Designing a nanobody against an Abi-like protein

An aspartate on a helix sits at the center of this site on an Abi-like protein from Fusobacteriales. Around it lie charged side chains, leucines and a loop carrying asparagine, glycine and glutamine. The binder was a 112-residue nanobody, numbered sequentially along its chain rather than by an antibody scheme.

Target sequence: MIMVRDEFLTFKEQVKLFKDRGMIITDEEKAEKVLQFINYYKLKECSLPYFKNGQYIQDITFDEILTRFYENKNLRINLLRLTEKVEISLKTKFSYLIGEKFGAYGYLDFYK

Starting nanobody: EVQLVESGGGLVQAGGSLRLSCVASGITSLSSSMAWYRQPPGNERDWVATIYFVGTDYADSVKGRFTVSRDNAKNTLYLQMNSLEPEDTATYYCWDYKRKIWGQGTLVTVSS

Folding the sequences together gives this model.
Amino acid sequence: MIMVRDEFLTFKEQVKLFKDRGMIITDEEKAEKVLQFINYYKLKECSLPYFKNGQYIQDITFDEILTRFYENKNLRINLLRLTEKVEISLKTKFSYLIGEKFGAYGYLDFYK
Amino acid sequence: EVQLVESGGGLVQAGGSLRLSCVASGITSLSSSMAWYRQPPGNERDWVATIYFVGTDYADSVKGRFTVSRDNAKNTLYLQMNSLEPEDTATYYCWDYKRKIWGQGTLVTVSS
């Protein structure tokens, strides 16, 4: 038996496979275009919470999964921005504390 | 009238093998997605395996031991069951996702 990998499927076949697995796709041309820019496996990963026992549940749609993909991407971007802000804030506060503390006592180390 | 009829069940010793068949009548072709379920005595139906137009999925409890396949020319879905264990004792049903119909079931009994 030859195993079929997603990387060997056309975009039309990828849409068909999502549908065979139970995903609701009303605009197949849109879905094919989206799959040209977003990897099948990335969308499949976002859909895993809705996949159980070989089928998508809760009448999940391609558009809903696409929305979750962009929400996750936006969250990741915002977390990166927040992490950068925290890093800068910590560096600034540490530099201020070092300057305040050693500026007052720096000349005392001079005599030792 | 569309009907699914399972066959191939019976009594088998632990470690043995069986091949189940599910023949569809009243249609010209199987649906692209089909499944096997099983109902152990006194329990609810449990998902076993699903086949798509390409690719398959299996329950963790049967992965590596069971293989789902089909012969579209014969309108038949198969389940090859190897390394059978007493816990595999159940009535096995085929399921058509598109038509939402069950077969009548075939009993598999695995003795120790």

All structures and effects on binding were computed, and none was measured.

In the starting model, the binder's CDR1 met the target's Asp20 through Ser32 and Ser33. From CDR2, Tyr52 and Phe53 covered the helix around that aspartate, Val54 reached the target's Val4 and Leu9, and Asp57 formed a salt bridge with its Arg21. The binder's framework Trp47 and CDR3 Tyr97 lay against the target loop running from Asn53 to Gln55. Each mutant was compared with the template, meaning the best design up to that point.

F53Y, in CDR2, gave a poorer predicted binder than the starting design. Phe53 had rested against the target's Glu13, Lys16, Leu17 and Asp20. Tyrosine kept the backbone hydrogen bond to Asp20, but its ring met only Lys16, and the neighboring Val54 lost the target's Val4. The added hydroxyl may have kept the ring from settling against the helix.

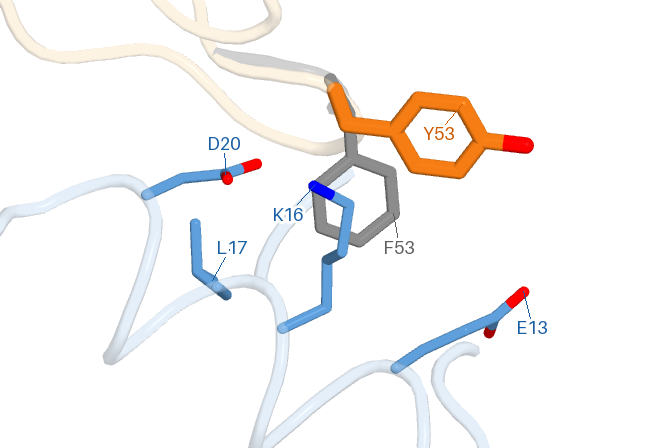
F53Y near the target's Glu13, Lys16, Leu17 and Asp20, with the old side chain gray, the new one orange and target residues blue. Throughout, dashed lines are the polar contacts of just the one model drawn; the discussion ignores those that don't recur across predictions.

V54I, at the next CDR2 position, left predicted binding essentially unchanged. Valine had touched the target's Val4 and Leu9, whereas isoleucine touched Glu7, Leu9 and Leu17. One nonpolar side chain seemed to serve about as well as the other, and the template kept its valine.

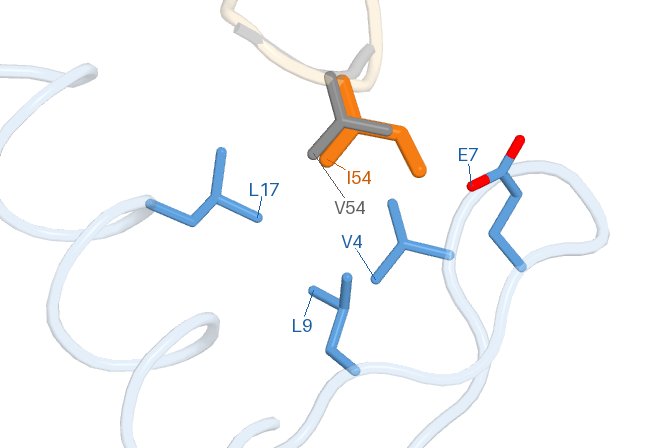
V54I with the target's Val4, Glu7, Leu9 and Leu17.

F53K was computed to be strongly unfavorable. The mutant could not be placed reliably on the target, so there were no new contacts to interpret. A flexible, positively charged chain was plausibly a poor replacement for a ring lying over the target's Leu17 and beside its like-charged Lys16.

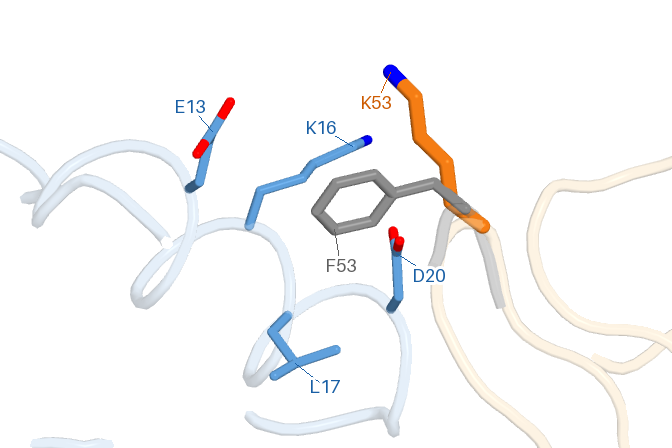
F53K beside the target's Glu13, Lys16, Leu17 and Asp20.

In CDR1, S32A made a poorer predicted binder. Serine had formed a hydrogen bond with the target's Asp20, while alanine only grazed Lys16 and Asp20. The binder's Val54 picked up a contact with Glu7, which did not compensate. Since alanine is serine without its hydroxyl, the missing hydrogen bond was the likely cost.

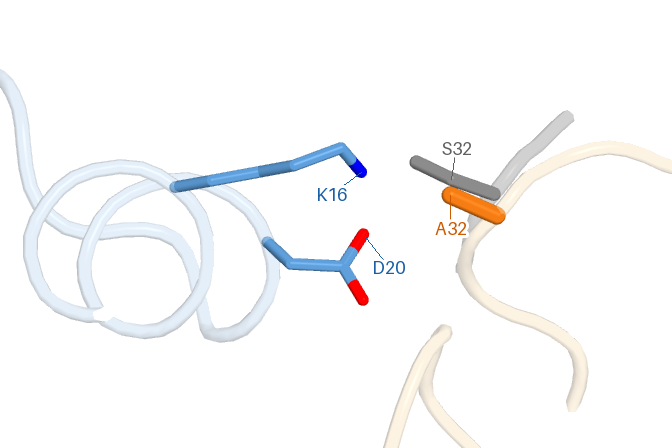
S32A near the target's Lys16 and Asp20.

The CDR3 substitution Y97N was computed to be favorable. Asparagine lay against the target's Gln55 just as tyrosine had, and the differences appeared elsewhere. The binder's Ser33 gained a hydrogen bond to Gln55 and its Lys98 settled against Asp20 in a salt bridge, while Phe53 gave up its side-chain contact with Asp20. Removing the bulky ring may have let these polar groups approach the target. This mutant became the template.

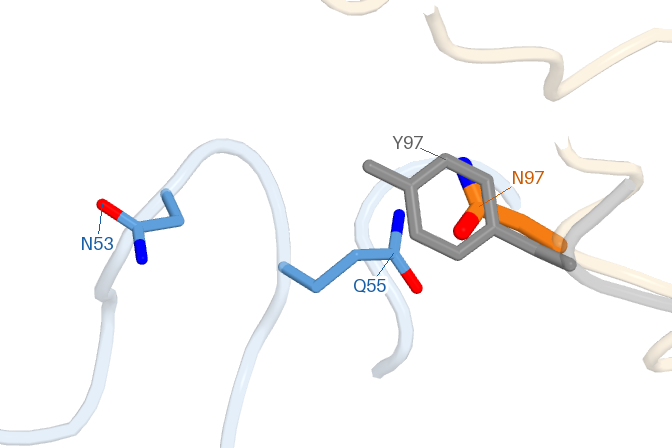
Y97N with the target's Asn53 and Gln55.

With S33Y in CDR1, the nanobody was a much poorer predicted binder, and its position on the target became uncertain. In the template, Ser33 nestled against the target's Asp20 and made hydrogen bonds to that residue's backbone and to Gln55. The space between helix and loop was probably too narrow for an aromatic ring.

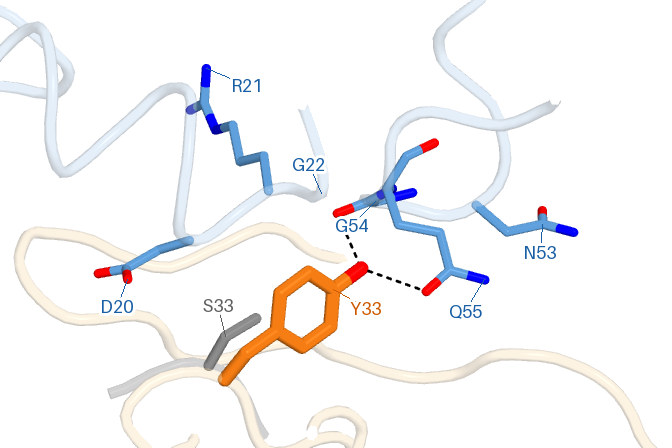
S33Y among the target's Asp20, Arg21, Asn53, Gly54 and Gln55.

S32F was computed to be highly unfavorable and yielded no dependable model of the complex. Phenylalanine could not supply the serine's hydrogen bond to the target's Asp20. It would also have put a large nonpolar group beside charged residues, which may explain why it fared worse than alanine had.

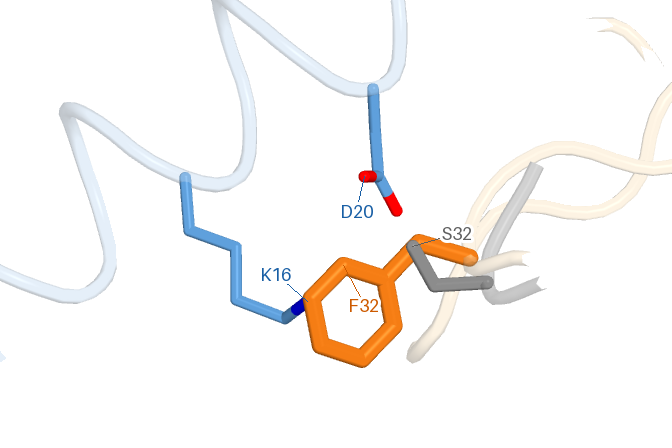
S32F laid onto the template's pose, near the target's Lys16 and Asp20.

S33G produced a far poorer predicted binder, again without a trustworthy placement. Glycine has no side chain to offer the target's Asp20 or Gln55, and it can loosen a loop. Taken with the tyrosine result, this suggested that position 33 needed a side chain, but a compact one.

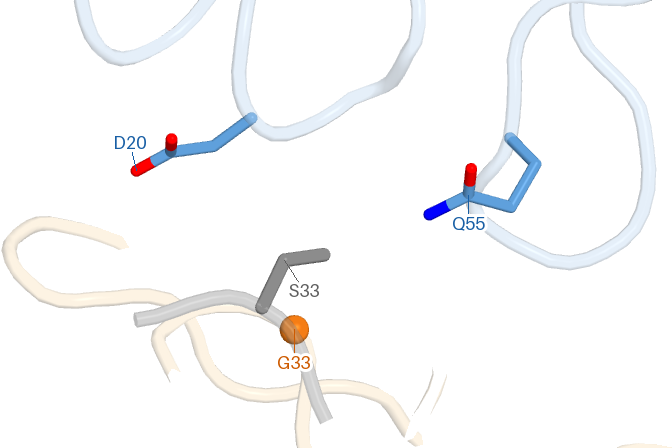
S33G with the target's Asp20 and Gln55.

The S33N substitution was computed to be unfavorable. Asparagine preserved the hydrogen bonds to the target's Asp20 backbone and Gln55, but neither it nor the binder's Lys98 fitted closely against Asp20 any longer. Gains elsewhere did not make up for this: Tyr52 met the target's Gly54, Phe53 met Asp20, and Asn97 formed a hydrogen bond with Gln55. The amide apparently had suitable chemistry but was a little too large.

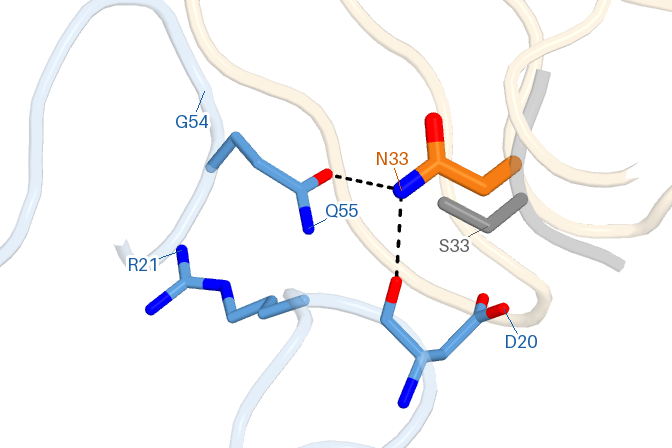
S33N near the target's Asp20, Arg21, Gly54 and Gln55.

F53Y, now made in the Asn97 template, was computed to be strongly unfavorable. Here Phe53 spanned the target's Leu9, Glu13, Lys16 and Leu17, and tyrosine retained only Lys16 and the backbone hydrogen bond to Asp20. The binder's Ser33 and Lys98 also lost their snug fit against Asp20. The penalty may have been greater this time because this template had more to lose around the aspartate.

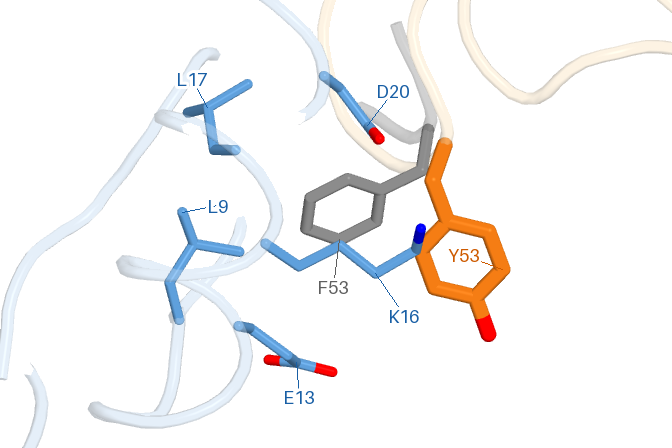
F53Y with the target's Leu9, Glu13, Lys16, Leu17 and Asp20.

A poorer predicted binder resulted from S32D. In place of serine's hydrogen bond to the target's Asp20, the new aspartate formed a salt bridge with Lys16, but it also sat close to Asp20's negative charge. The binder's Ser33 and Lys98 both lost close contact with Asp20. Repulsion from one neighbor probably outweighed attraction to the other.

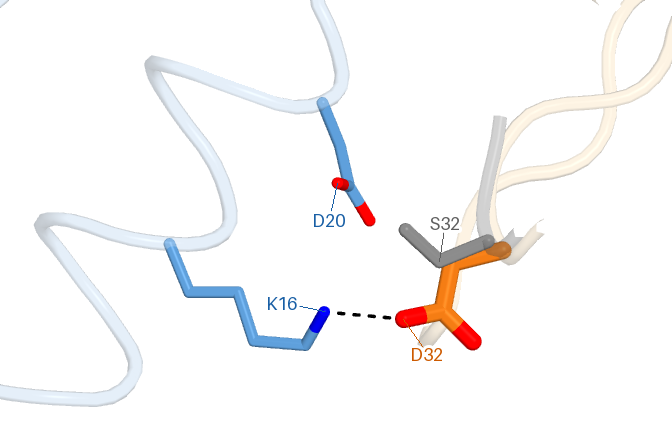
S32D beside the target's Lys16 and Asp20.

Y52M, in CDR2, was computed to be very unfavorable, leaving the binding arrangement unresolved. Tyr52 had lain across the target's Leu17, Asp20 and Arg21 while forming a hydrogen bond to the backbone of Gly54, thus bridging helix and loop. Methionine is nonpolar, but it lacks both the flat ring and the hydroxyl that presumably made this bridge possible.

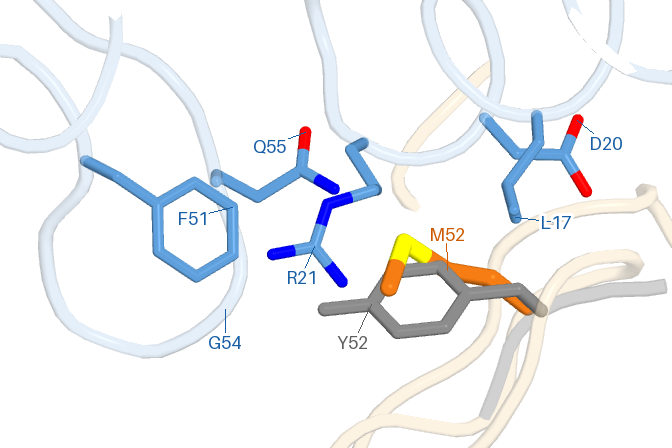
Y52M laid onto the template's pose, among the target's Leu17, Asp20, Arg21 and Gly54.

The F53D mutant was a poorer predicted binder than the template. Aspartate kept the backbone hydrogen bond to the target's Asp20 and formed a salt bridge with Lys16, but it lost Leu9, Glu13 and Leu17 and brought a like charge near Asp20. The binder's Ser33 and Lys98 loosened from Asp20, with Ser33 losing its hydrogen bond there. The salt bridge may have softened the loss of the ring.

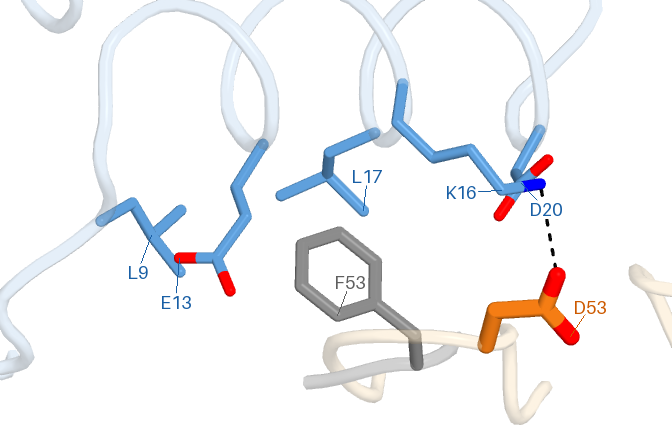
F53D near the target's Leu9, Glu13, Lys16, Leu17 and Asp20.

Back in CDR3, N97I was computed to be sharply unfavorable. Isoleucine still touched the target's Gln55, so the local contact did not explain the result. In CDR1, however, Ser32 and Ser33 both lost their hydrogen bonds to Asp20, and Ser33 no longer rested against it. Like the original tyrosine, a branched nonpolar side chain may have suited the neighboring polar network less well than asparagine did.

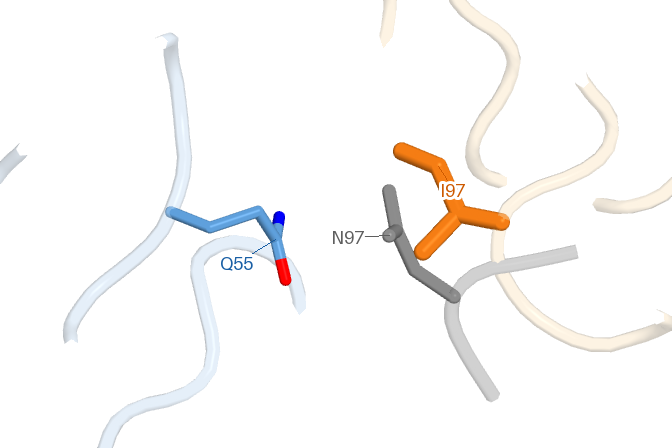
N97I beside the target's Gln55.

F53G gave a much poorer predicted binder. The backbone hydrogen bond to the target's Asp20 survived, but the contacts with Leu9, Glu13, Lys16 and Leu17 went with the ring. The binder's Ser33 lost its hydrogen bond and close fit to Asp20, and Lys98 loosened too. The ring therefore seemed to steady the interface beyond its own patch.

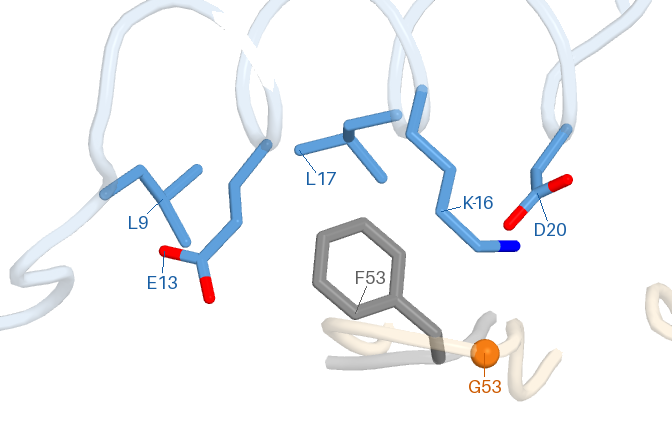
F53G with the target's Leu9, Glu13, Lys16, Leu17 and Asp20.

F53M was computed to be heavily unfavorable. Of the phenylalanine's partners, methionine kept only the target's Lys16, and even the backbone hydrogen bond to Asp20 disappeared. Ser33 and Lys98 slipped from Asp20 as they had in the glycine mutant, although the binder's Thr50 gained a hydrogen bond to the target's Asn53 backbone and a contact with Gly54. Nonpolar character alone appeared insufficient without the ring's shape.

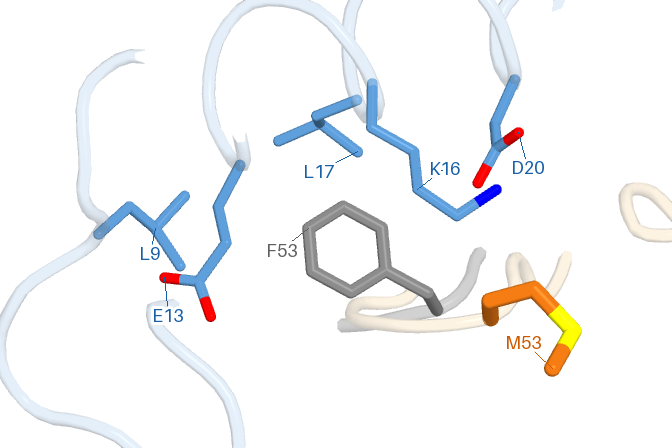
F53M among the target's Leu9, Glu13, Lys16, Leu17 and Asp20.

Y52R made the nanobody a far poorer predicted binder, with no reliable docked arrangement. Arginine can donate hydrogen bonds, but it would have placed a positive charge where tyrosine lay against the target's Leu17 and Arg21. As with methionine, a flexible chain seemed unable to replace the rigid ring and its link to the Gly54 backbone.

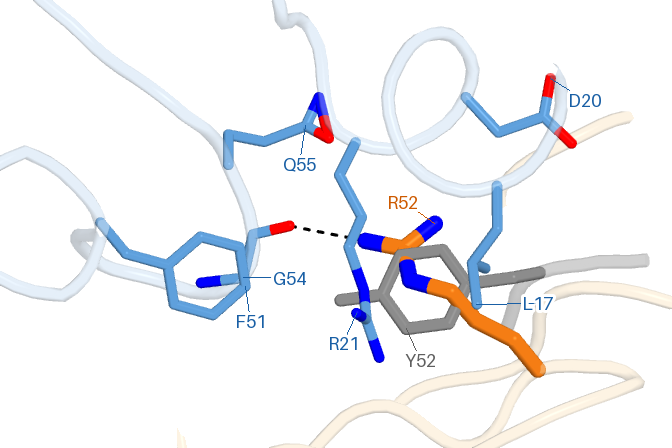
Y52R laid onto the template's pose, near the target's Leu17, Asp20, Arg21 and Gly54.

K98Y, in CDR3, yielded a better predicted binder. Lysine had rested against the target's Asp20 and formed a salt bridge with it. Tyrosine kept the close contact and exchanged the salt bridge for hydrogen bonds to both the side chain and the backbone of Asp20. A rigid ring carrying a hydroxyl may have fitted the aspartate more precisely than a mobile charge could. This substitution was carried forward.

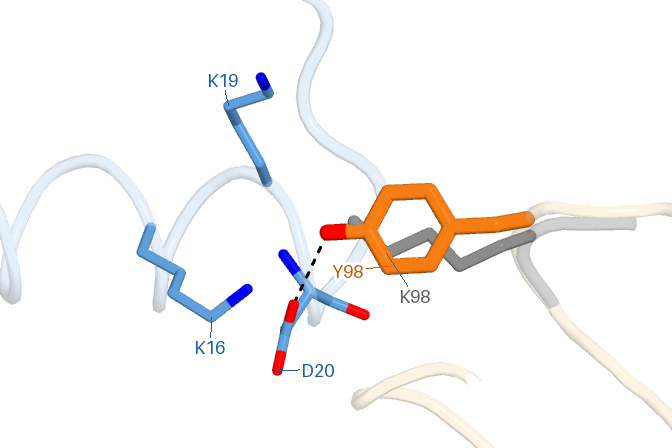
K98Y with the target's Lys16, Lys19 and Asp20.

The best design overall combined Y97N and K98Y. It was a better predicted binder than the starting nanobody, and its interface was modelled with confidence.

Final nanobody: EVQLVESGGGLVQAGGSLRLSCVASGITSLSSSMAWYRQPPGNERDWVATIYFVGTDYADSVKGRFTVSRDNAKNTLYLQMNSLEPEDTATYYCWDNYRKIWGQGTLVTVSS

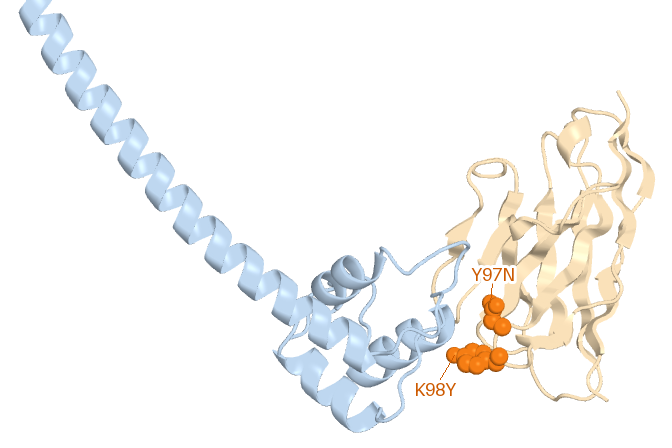
The final complex, with the target pale blue, the binder pale orange and the side chains that differ from the start shown as orange spheres.

For this target, the predictions favor a binder that surrounds Asp20 with well-fitted, uncharged hydrogen-bonding groups: serines at binder positions 32 and 33 and tyrosine at 98. They favor Tyr52 as the bridge from the target's helix to its Gly54 backbone, and Phe53 over the patch formed by Leu9, Glu13, Lys16 and Leu17. Beside the target's Gln55, a compact, polar asparagine is preferred at binder position 97, while position 54 accepts valine or isoleucine. The binder's Trp47 against the loop and Asp57 paired with Arg21 persisted in the final model, but neither was varied.

The predictions argue against adding bulk at positions 32 and 33 or stripping their hydroxyls, replacing the rings at 52 and 53, even with tyrosine at 53, and placing a large or branched nonpolar group at 97. They also disfavor reaching for the target's Lys16 with an acidic side chain that ends up beside Asp20.